Mutating a minibinder against a YdhG-like protein

The target is a bacterial YdhG-like domain-containing protein.

Target sequence: MSQNPDVDAWMSAYDNPQKDLVQAVRMAILQADDRVAECIKWQAPTFTYKGNIASFFPKAKKHASLMFHKGAEIPGDFPSLEGDGKEARSMKFADLEDLAAKREELETIILAWIEMKG

Starting minibinder: SLKETVAFLTKKYYEMAAEGDPKAFATPEDRRDGVTMLIQYDLMDEDGELIDPSLNVPEVKELVLAEIDQ

Predicted starting complex, target first:
Amino acid sequence: MSQNPDVDAWMSAYDNPQKDLVQAVRMAILQADDRVAECIKWQAPTFTYKGNIASFFPKAKKHASLMFHKGAEIPGDFPSLEGDGKEARSMKFADLEDLAAKREELETIILAWIEMKG
Amino acid sequence: SLKETVAFLTKKYYEMAAEGDPKAFATPEDRRDGVTMLIQYDLMDEDGELIDPSLNVPEVKELVLAEIDQ
């Protein structure tokens, strides 16, 4: 999947201490599977495959933060998905080292979503 | 108050829908996910904590959705 110019423009204008980390997380998601698409929804980069997988929370300044809209429904055991609600889960990355530590988990989450949606 | 919070977010929903990509609110799923994002933007701080910890977020969400679904 090629990068979406609308998301590129959003990233270029994004004035946040975590900008480079957000860009690294974005690349990790797109590289997980070519079927993942990206767009801007609700003023945030949003990743999709037959539904909304996750959106960045752009207000976060201490970490790159993803909201998995239906994170509770994704099959698997994912320690880095945080939250106790019925639907949404958050995944946070403190820095590039933390992204590296969580990269396999993130890729597994994306692939599990794709398998669930078929 | 709860009623004032619901009215505030409902107004924010329509403002975002009018200014943004109309496809971001096209389906019931997109509207639901959009309200979740509005709650994060307007009711939570930069750490993802509620500004007003007395709010029942699931209750606010469903009340806003009821207002916009008509």

All structures here, and all verdicts on whether binding rises, falls or holds, are computed rather than measured.

1. The first candidate carries D30I+Q40Y, and computed binding drops far below that of the starting design. Both positions lie in the binder's helix 3, where D30 forms a salt bridge to target K41 and a hydrogen bond to target N52, and Q40 rests against target F57 and M67. Isoleucine cannot make those polar bonds, and tyrosine may be too bulky, but the mutant cannot be placed reliably enough to check either idea. The starting design remains the current lead.

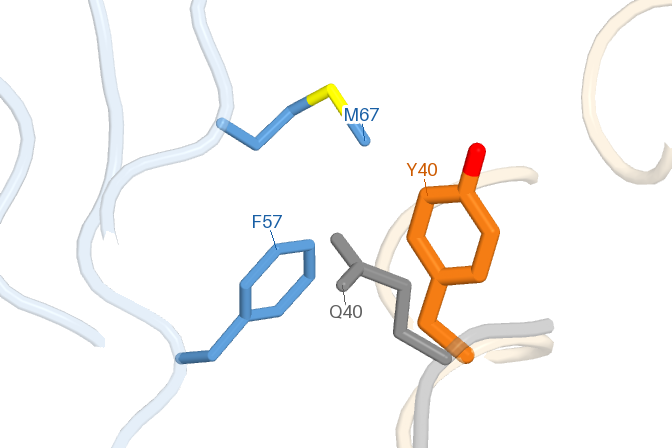
Q40Y beside target F57 and M67, with the old side chain in gray, the new one in orange and target residues in blue. Throughout, dashed lines are the polar contacts of just the one model drawn; a bond that most other predictions lack is treated as absent in the text.

2. With Q40A+E46G, computed binding goes up. Alanine at position 40 keeps the contact with target F57 and lets go of M67. In the following loop, glycine replaces E46's side-chain contacts with target K59 and K61, including the K61 salt bridge, with a backbone hydrogen bond to that same K61. The binder shifts, bringing its M37 and Y41 against target F57. Smaller residues may let it settle more comfortably, though either mutation could be responsible. This becomes the current lead.

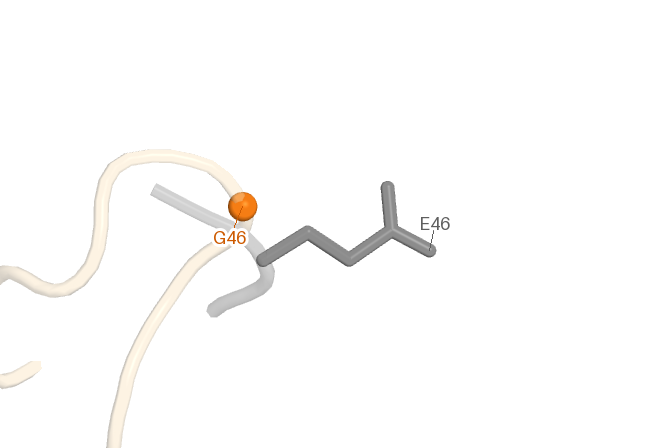
E46G, with the old binder laid onto the new pose and no target residue near enough to draw.

3. D30Y+A40W is strongly disfavored by the calculation, which finds no trustworthy arrangement for the complex. Tyrosine removes the charge that pairs binder D30 with target K41, while tryptophan puts a large ring where a methyl group already reaches target F57. Lost charge pairing and crowding are both plausible causes, and as in the first candidate they cannot be separated.

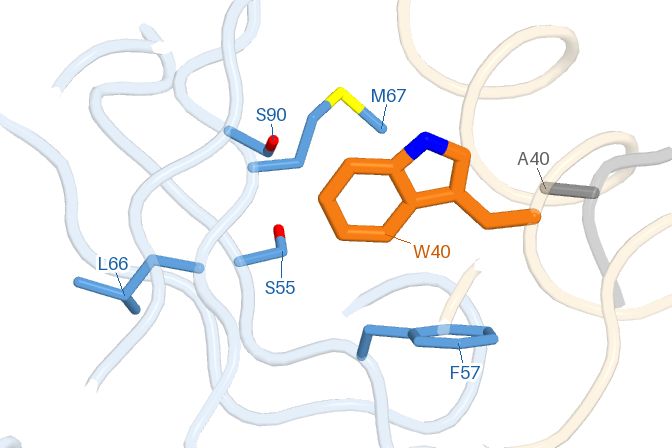
A40W among target S55, F57, L66, M67 and S90.

4. K23A+G34A leaves computed binding about where it is. Binder K23, in helix 2, only grazes target K41, so little is lost there. The methyl group added at position 34 in helix 3 lies against target W42, and the binder's M16 and A24 also meet that ring as the pose shifts. Meanwhile, its M37 and M44 leave target F57, which may cancel the gain. The candidate is not kept.

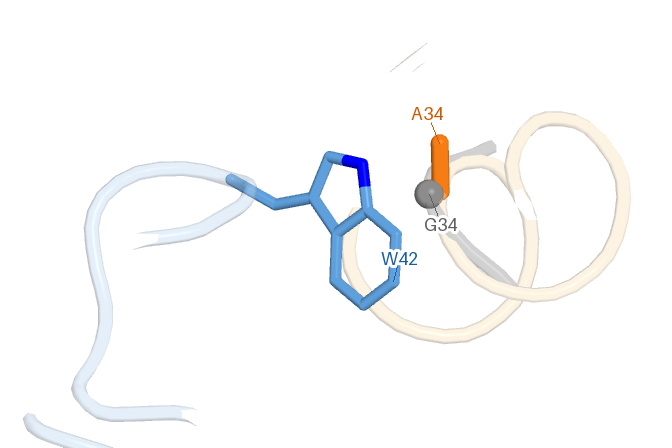
G34A next to target W42.

5. The candidate with E29H+E62L is less likely to bind, by the model. In helix 3, histidine still hydrogen-bonds to target K70 but lacks E29's salt bridge to it and the bond to the target's N52 backbone. In helix 4, leucine touches target K86 without E62's hydrogen bond to its backbone. The salt bridge from binder R32 to target E87 also goes, and a new one from binder D33 to target K70 apparently does not compensate.

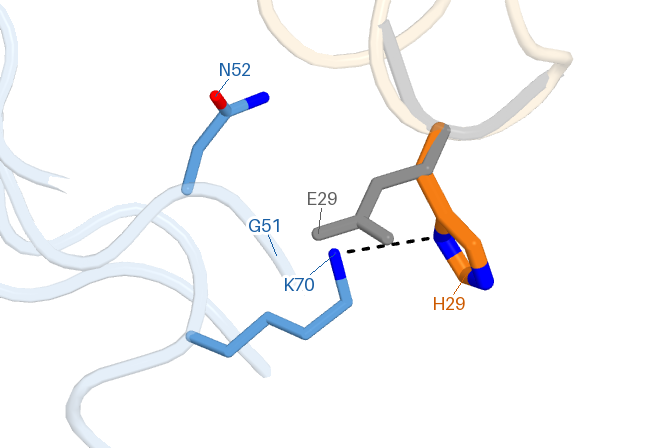
E29H with target G51, N52 and K70.

6. G34A+P58D comes out ahead in the prediction. A34 again meets target W42, joined by binder M16 and A24 in a shifted pose. In helix 4, P58 lies against target G83, A88 and R89, whereas aspartate sits against G85 and K86 and hydrogen-bonds to the K86 backbone, something a proline side chain cannot do. Since G34A brings no net gain alongside K23A, D58 probably contributes, alone or together with A34. Both mutations join the current lead.

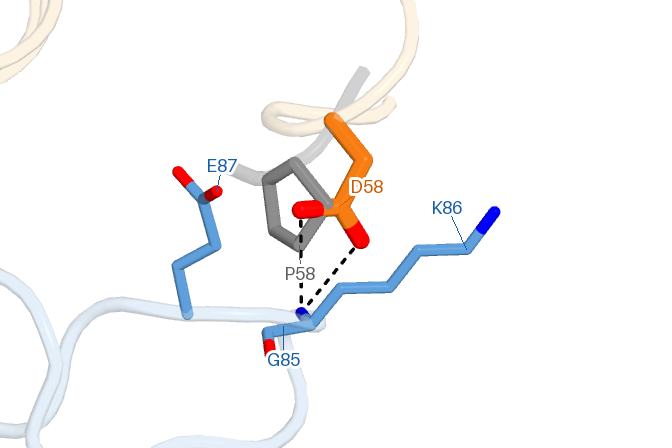
P58D near target G85, K86 and E87, with the old binder laid onto the new pose.

7. For P28A+V60I, the prediction is essentially a tie. Neither binder position 28 in helix 3 nor position 60 in helix 4 makes lasting contact with the target, before or after mutation, which probably explains the indifference. Binder Y41 picks up a contact with target F57 to no evident benefit, and the current lead stands.

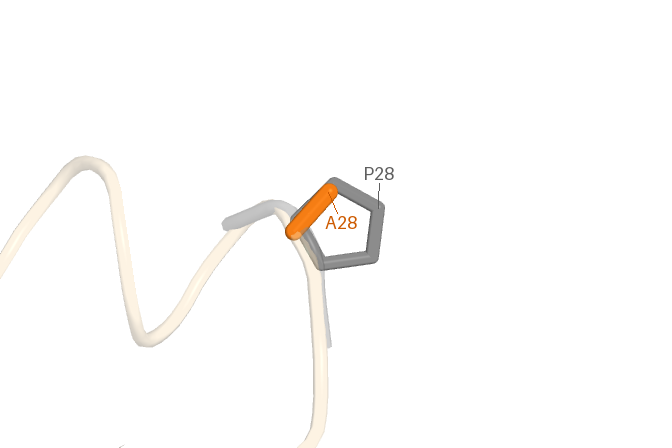
P28A, with no target residue close enough to show.

8. S1G+A17K has no appreciable effect on computed binding. S1 is at the binder's amino terminus and A17 is in helix 1. Neither the old residues nor their replacements engage the target, so the added positive charge seems to have nothing to pair with. Neither mutation is carried forward.

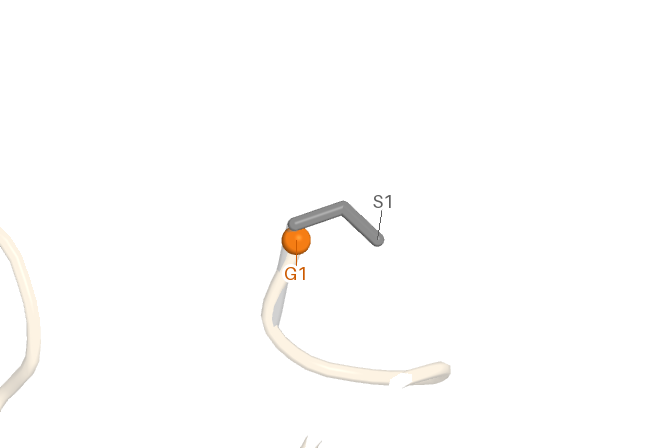
S1G, with no target residue within drawing range.

9. With A24F+K61H, the design falls far behind in the prediction. Binder A24, in helix 2, nestles against target K41 and W42 and makes a backbone hydrogen bond to W42, whereas phenylalanine only brushes that tryptophan. In helix 4, histidine trades binder K61's salt bridge with target E87 for a hydrogen bond and contacts with target M67, E87 and A88. The pose shifts, and binder M16 leaves W42 while D47 and D58 lose their hydrogen bonds. The new contacts appear to be a poor exchange for these anchors.

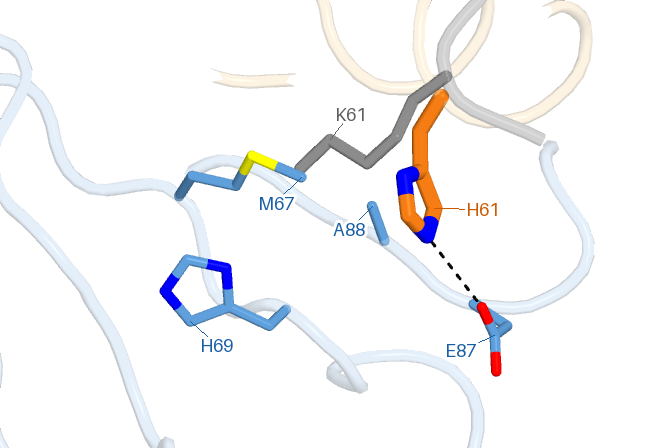
Binder K61H among target M67, H69, E87 and A88, with the old binder laid onto the new pose.

10. The calculation treats K23A+P28A as roughly equal to the current lead. These binder positions, in helices 2 and 3, have no persistent target partner with either side chain. Each mutation has already appeared in another neutral pair, which suggests that both sites tolerate alanine without profiting from it. The candidate is set aside.

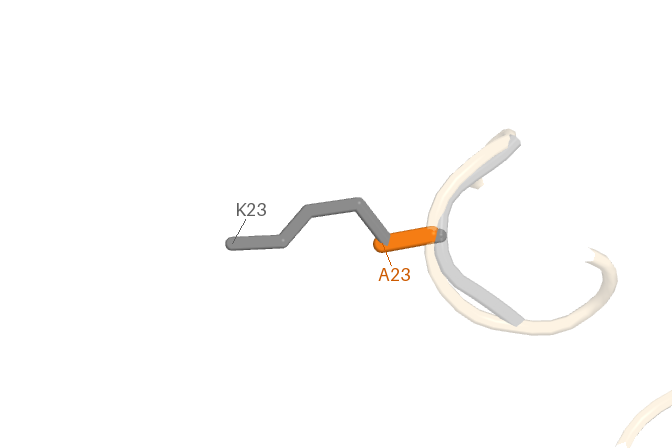
K23A, with no target residue nearby to draw.

11. S1G+L38V holds computed binding about level and is not adopted. Position 1 again stays clear of the target. L38 lies in helix 3, next to the binder's interface residue M37, yet neither it nor valine keeps in contact with the target. Successive residues in a helix point in different directions, so a neighbor of an interface residue can matter little.

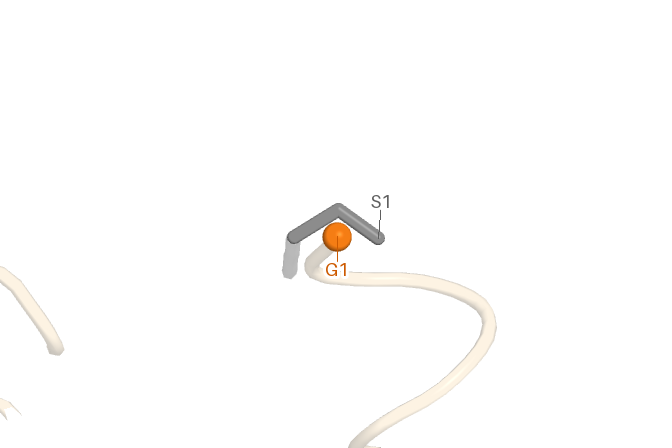
S1G, shown without target residues because none is close enough.

12. After D47Q+G48T, computed binding goes down. In this binder loop, D47 has a backbone hydrogen bond with target K92, while glutamine only skims target F57, H63 and K92. Threonine swaps G48's faint contact with target F57 for a similarly faint one with S90. The backbone hydrogen bonds from binder Y41 and M44 to target K59 disappear too, suggesting that the original loop shape helps position neighboring residues.

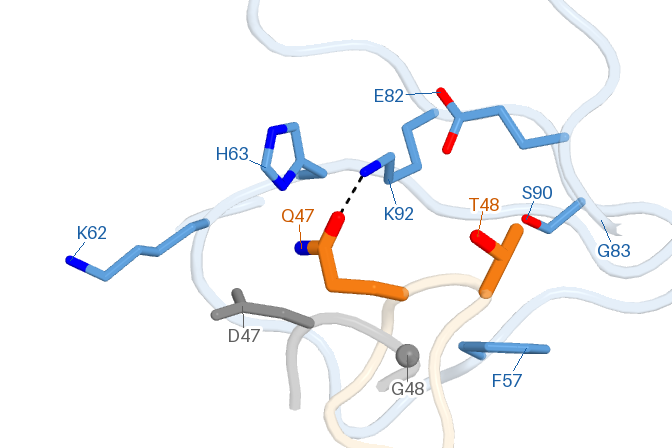
D47Q+G48T with nearby target residues including F57, H63, S90 and K92.

13. A34G+E49K is disfavored by the calculation. Without its methyl group, binder position 34 hardly reaches target W42, and binder M16 and A24 also stop packing against that ring. In the loop, E49 lightly touches target K92, whereas lysine makes no lasting contact and might be repelled. The result fits a useful role for A34, but the charge reversal could also account for the decline.

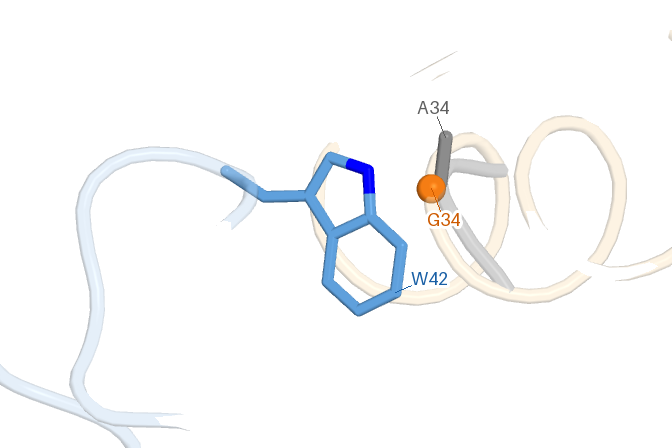
A34G next to target W42.

14. E29F+R32K makes the design less likely to bind, by the model. Both sites are in helix 3. Lysine preserves R32's salt bridge to target E87, though with less packing, and removes a close approach between like charges at target K70. Phenylalanine lies against K70 but cannot replace E29's salt bridge to it. That lost charge pair is the likelier cause, although the mutations are not tested separately.

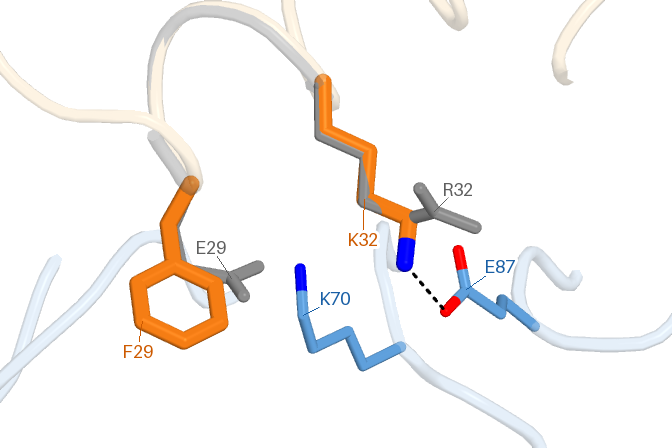
E29F+R32K with target K70 and E87.

15. Y41Q+K61A sends computed binding sharply down. At position 41 in helix 3, glutamine keeps the hydrogen bonds to target W42 and K59 but loses the tyrosine's contact with target P58. Alanine at binder position 61 gives up the salt bridge to target E87. Preserving the hydrogen bonds is evidently not enough, which points to the aromatic ring, the positive charge or both.

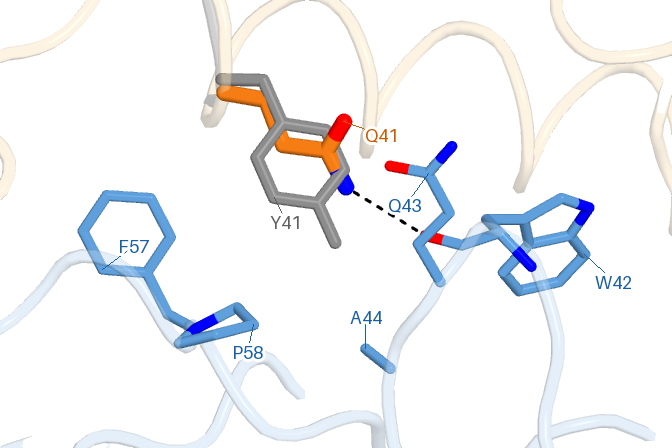
Y41Q among target W42, Q43, A44, F57 and P58.

16. The candidate carrying T36I+D58F trails the current lead by a wide margin in the prediction. In helix 3, isoleucine retains T36's contact with target M67 and also reaches H69. Phenylalanine still touches target K86 but loses D58's hydrogen bond to its backbone and the contact with target G85. Both mutations replace polar groups with hydrophobic ones, which may suit these partly polar surroundings poorly, though the contacts do not fully explain so large a drop.

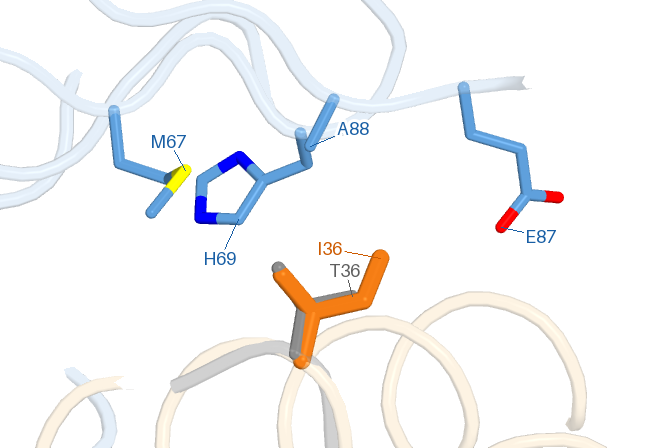
T36I with target M67, H69, E87 and A88.

17. A24F+D30V is much less likely to bind, by the model. This time F24 keeps the backbone hydrogen bond to target W42 and the contact with K41, but it again fails to sit against the tryptophan as alanine does. Valine loses D30's salt bridge to target K41 and hydrogen bond to N52, and only grazes W42 and N52. Both mutations disturb the same target patch, so their costs may add up.

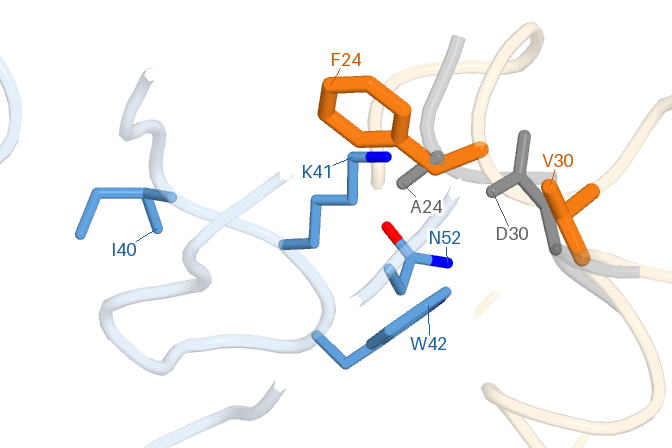
A24F+D30V beside target I40, K41, W42 and N52.

18. With E29D+D30G, computed binding declines. Aspartate keeps the negative charge of E29 but is a carbon shorter and scarcely reaches target K70. Glycine removes D30's bonds to target K41 and N52, and binder A24 loses its backbone hydrogen bond to target W42. The shares of the loss are unknown, but the contacts suggest that reach matters as well as charge.

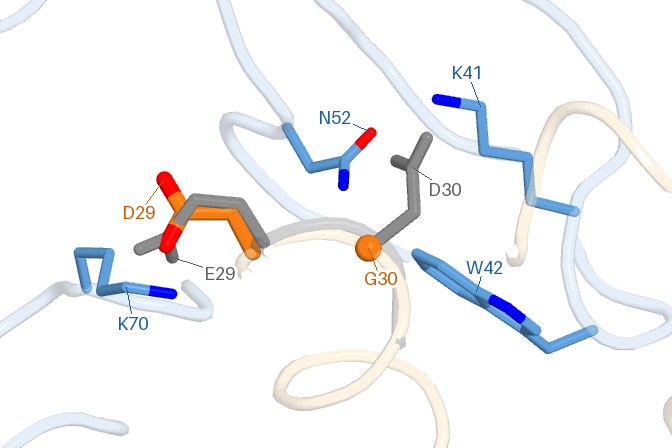
E29D+D30G with target K41, W42, N52 and K70.

The best design overall is candidate 6, which carries G34A+Q40A+E46G+P58D relative to the start. It comes out far ahead of the starting design in the prediction, and its interface is modelled with confidence.

Final sequence: SLKETVAFLTKKYYEMAAEGDPKAFATPEDRRDAVTMLIAYDLMDGDGELIDPSLNVDEVKELVLAEIDQ

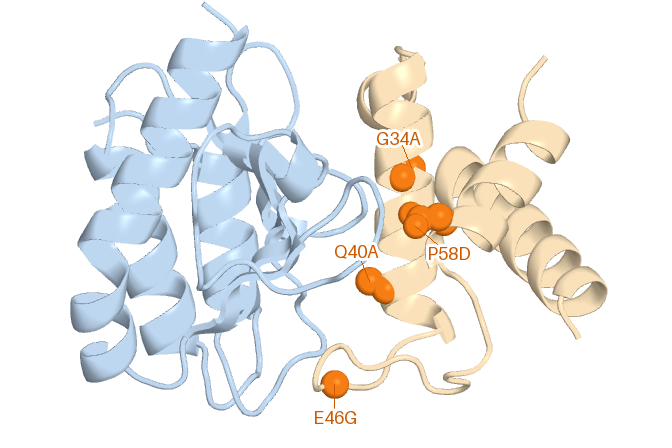
The whole final complex, with the target in pale blue, the binder in pale orange and side chains that differ from the start as orange spheres.

The predictions favor a binder that surrounds target W42, with helix 3 carrying much of the interface. Binder M16, F25 and M37 supply larger hydrophobic side chains around that ring, while alanine suits positions 24 and 34. The favored design also has a small residue at 40 against target F57, T36 against target M67, and an aromatic Y41 that touches target P58 and hydrogen-bonds to the W42 backbone.

Around this center, the calculation prefers matched charges and hydrogen bonds. Binder E29 and D33 pair with target K70, binder D30 with target K41 and N52, and binder R32 and K61 with target E87. Aspartate at 58 reaches the target's K86 backbone, and the binder loop with glycines at 46 and 48 makes backbone hydrogen bonds to target K59 and K92.

The predictions argue against large rings at binder positions 24, 40 and 58, removing or shortening the acids at 29 and 30, replacing Y41 or K61, and altering the D47 and G48 pair. Because every candidate changes two residues, these preferences for single positions remain inferences. The substitutions tried at binder positions 1, 17, 23, 28, 38 and 60 make little difference to predicted binding.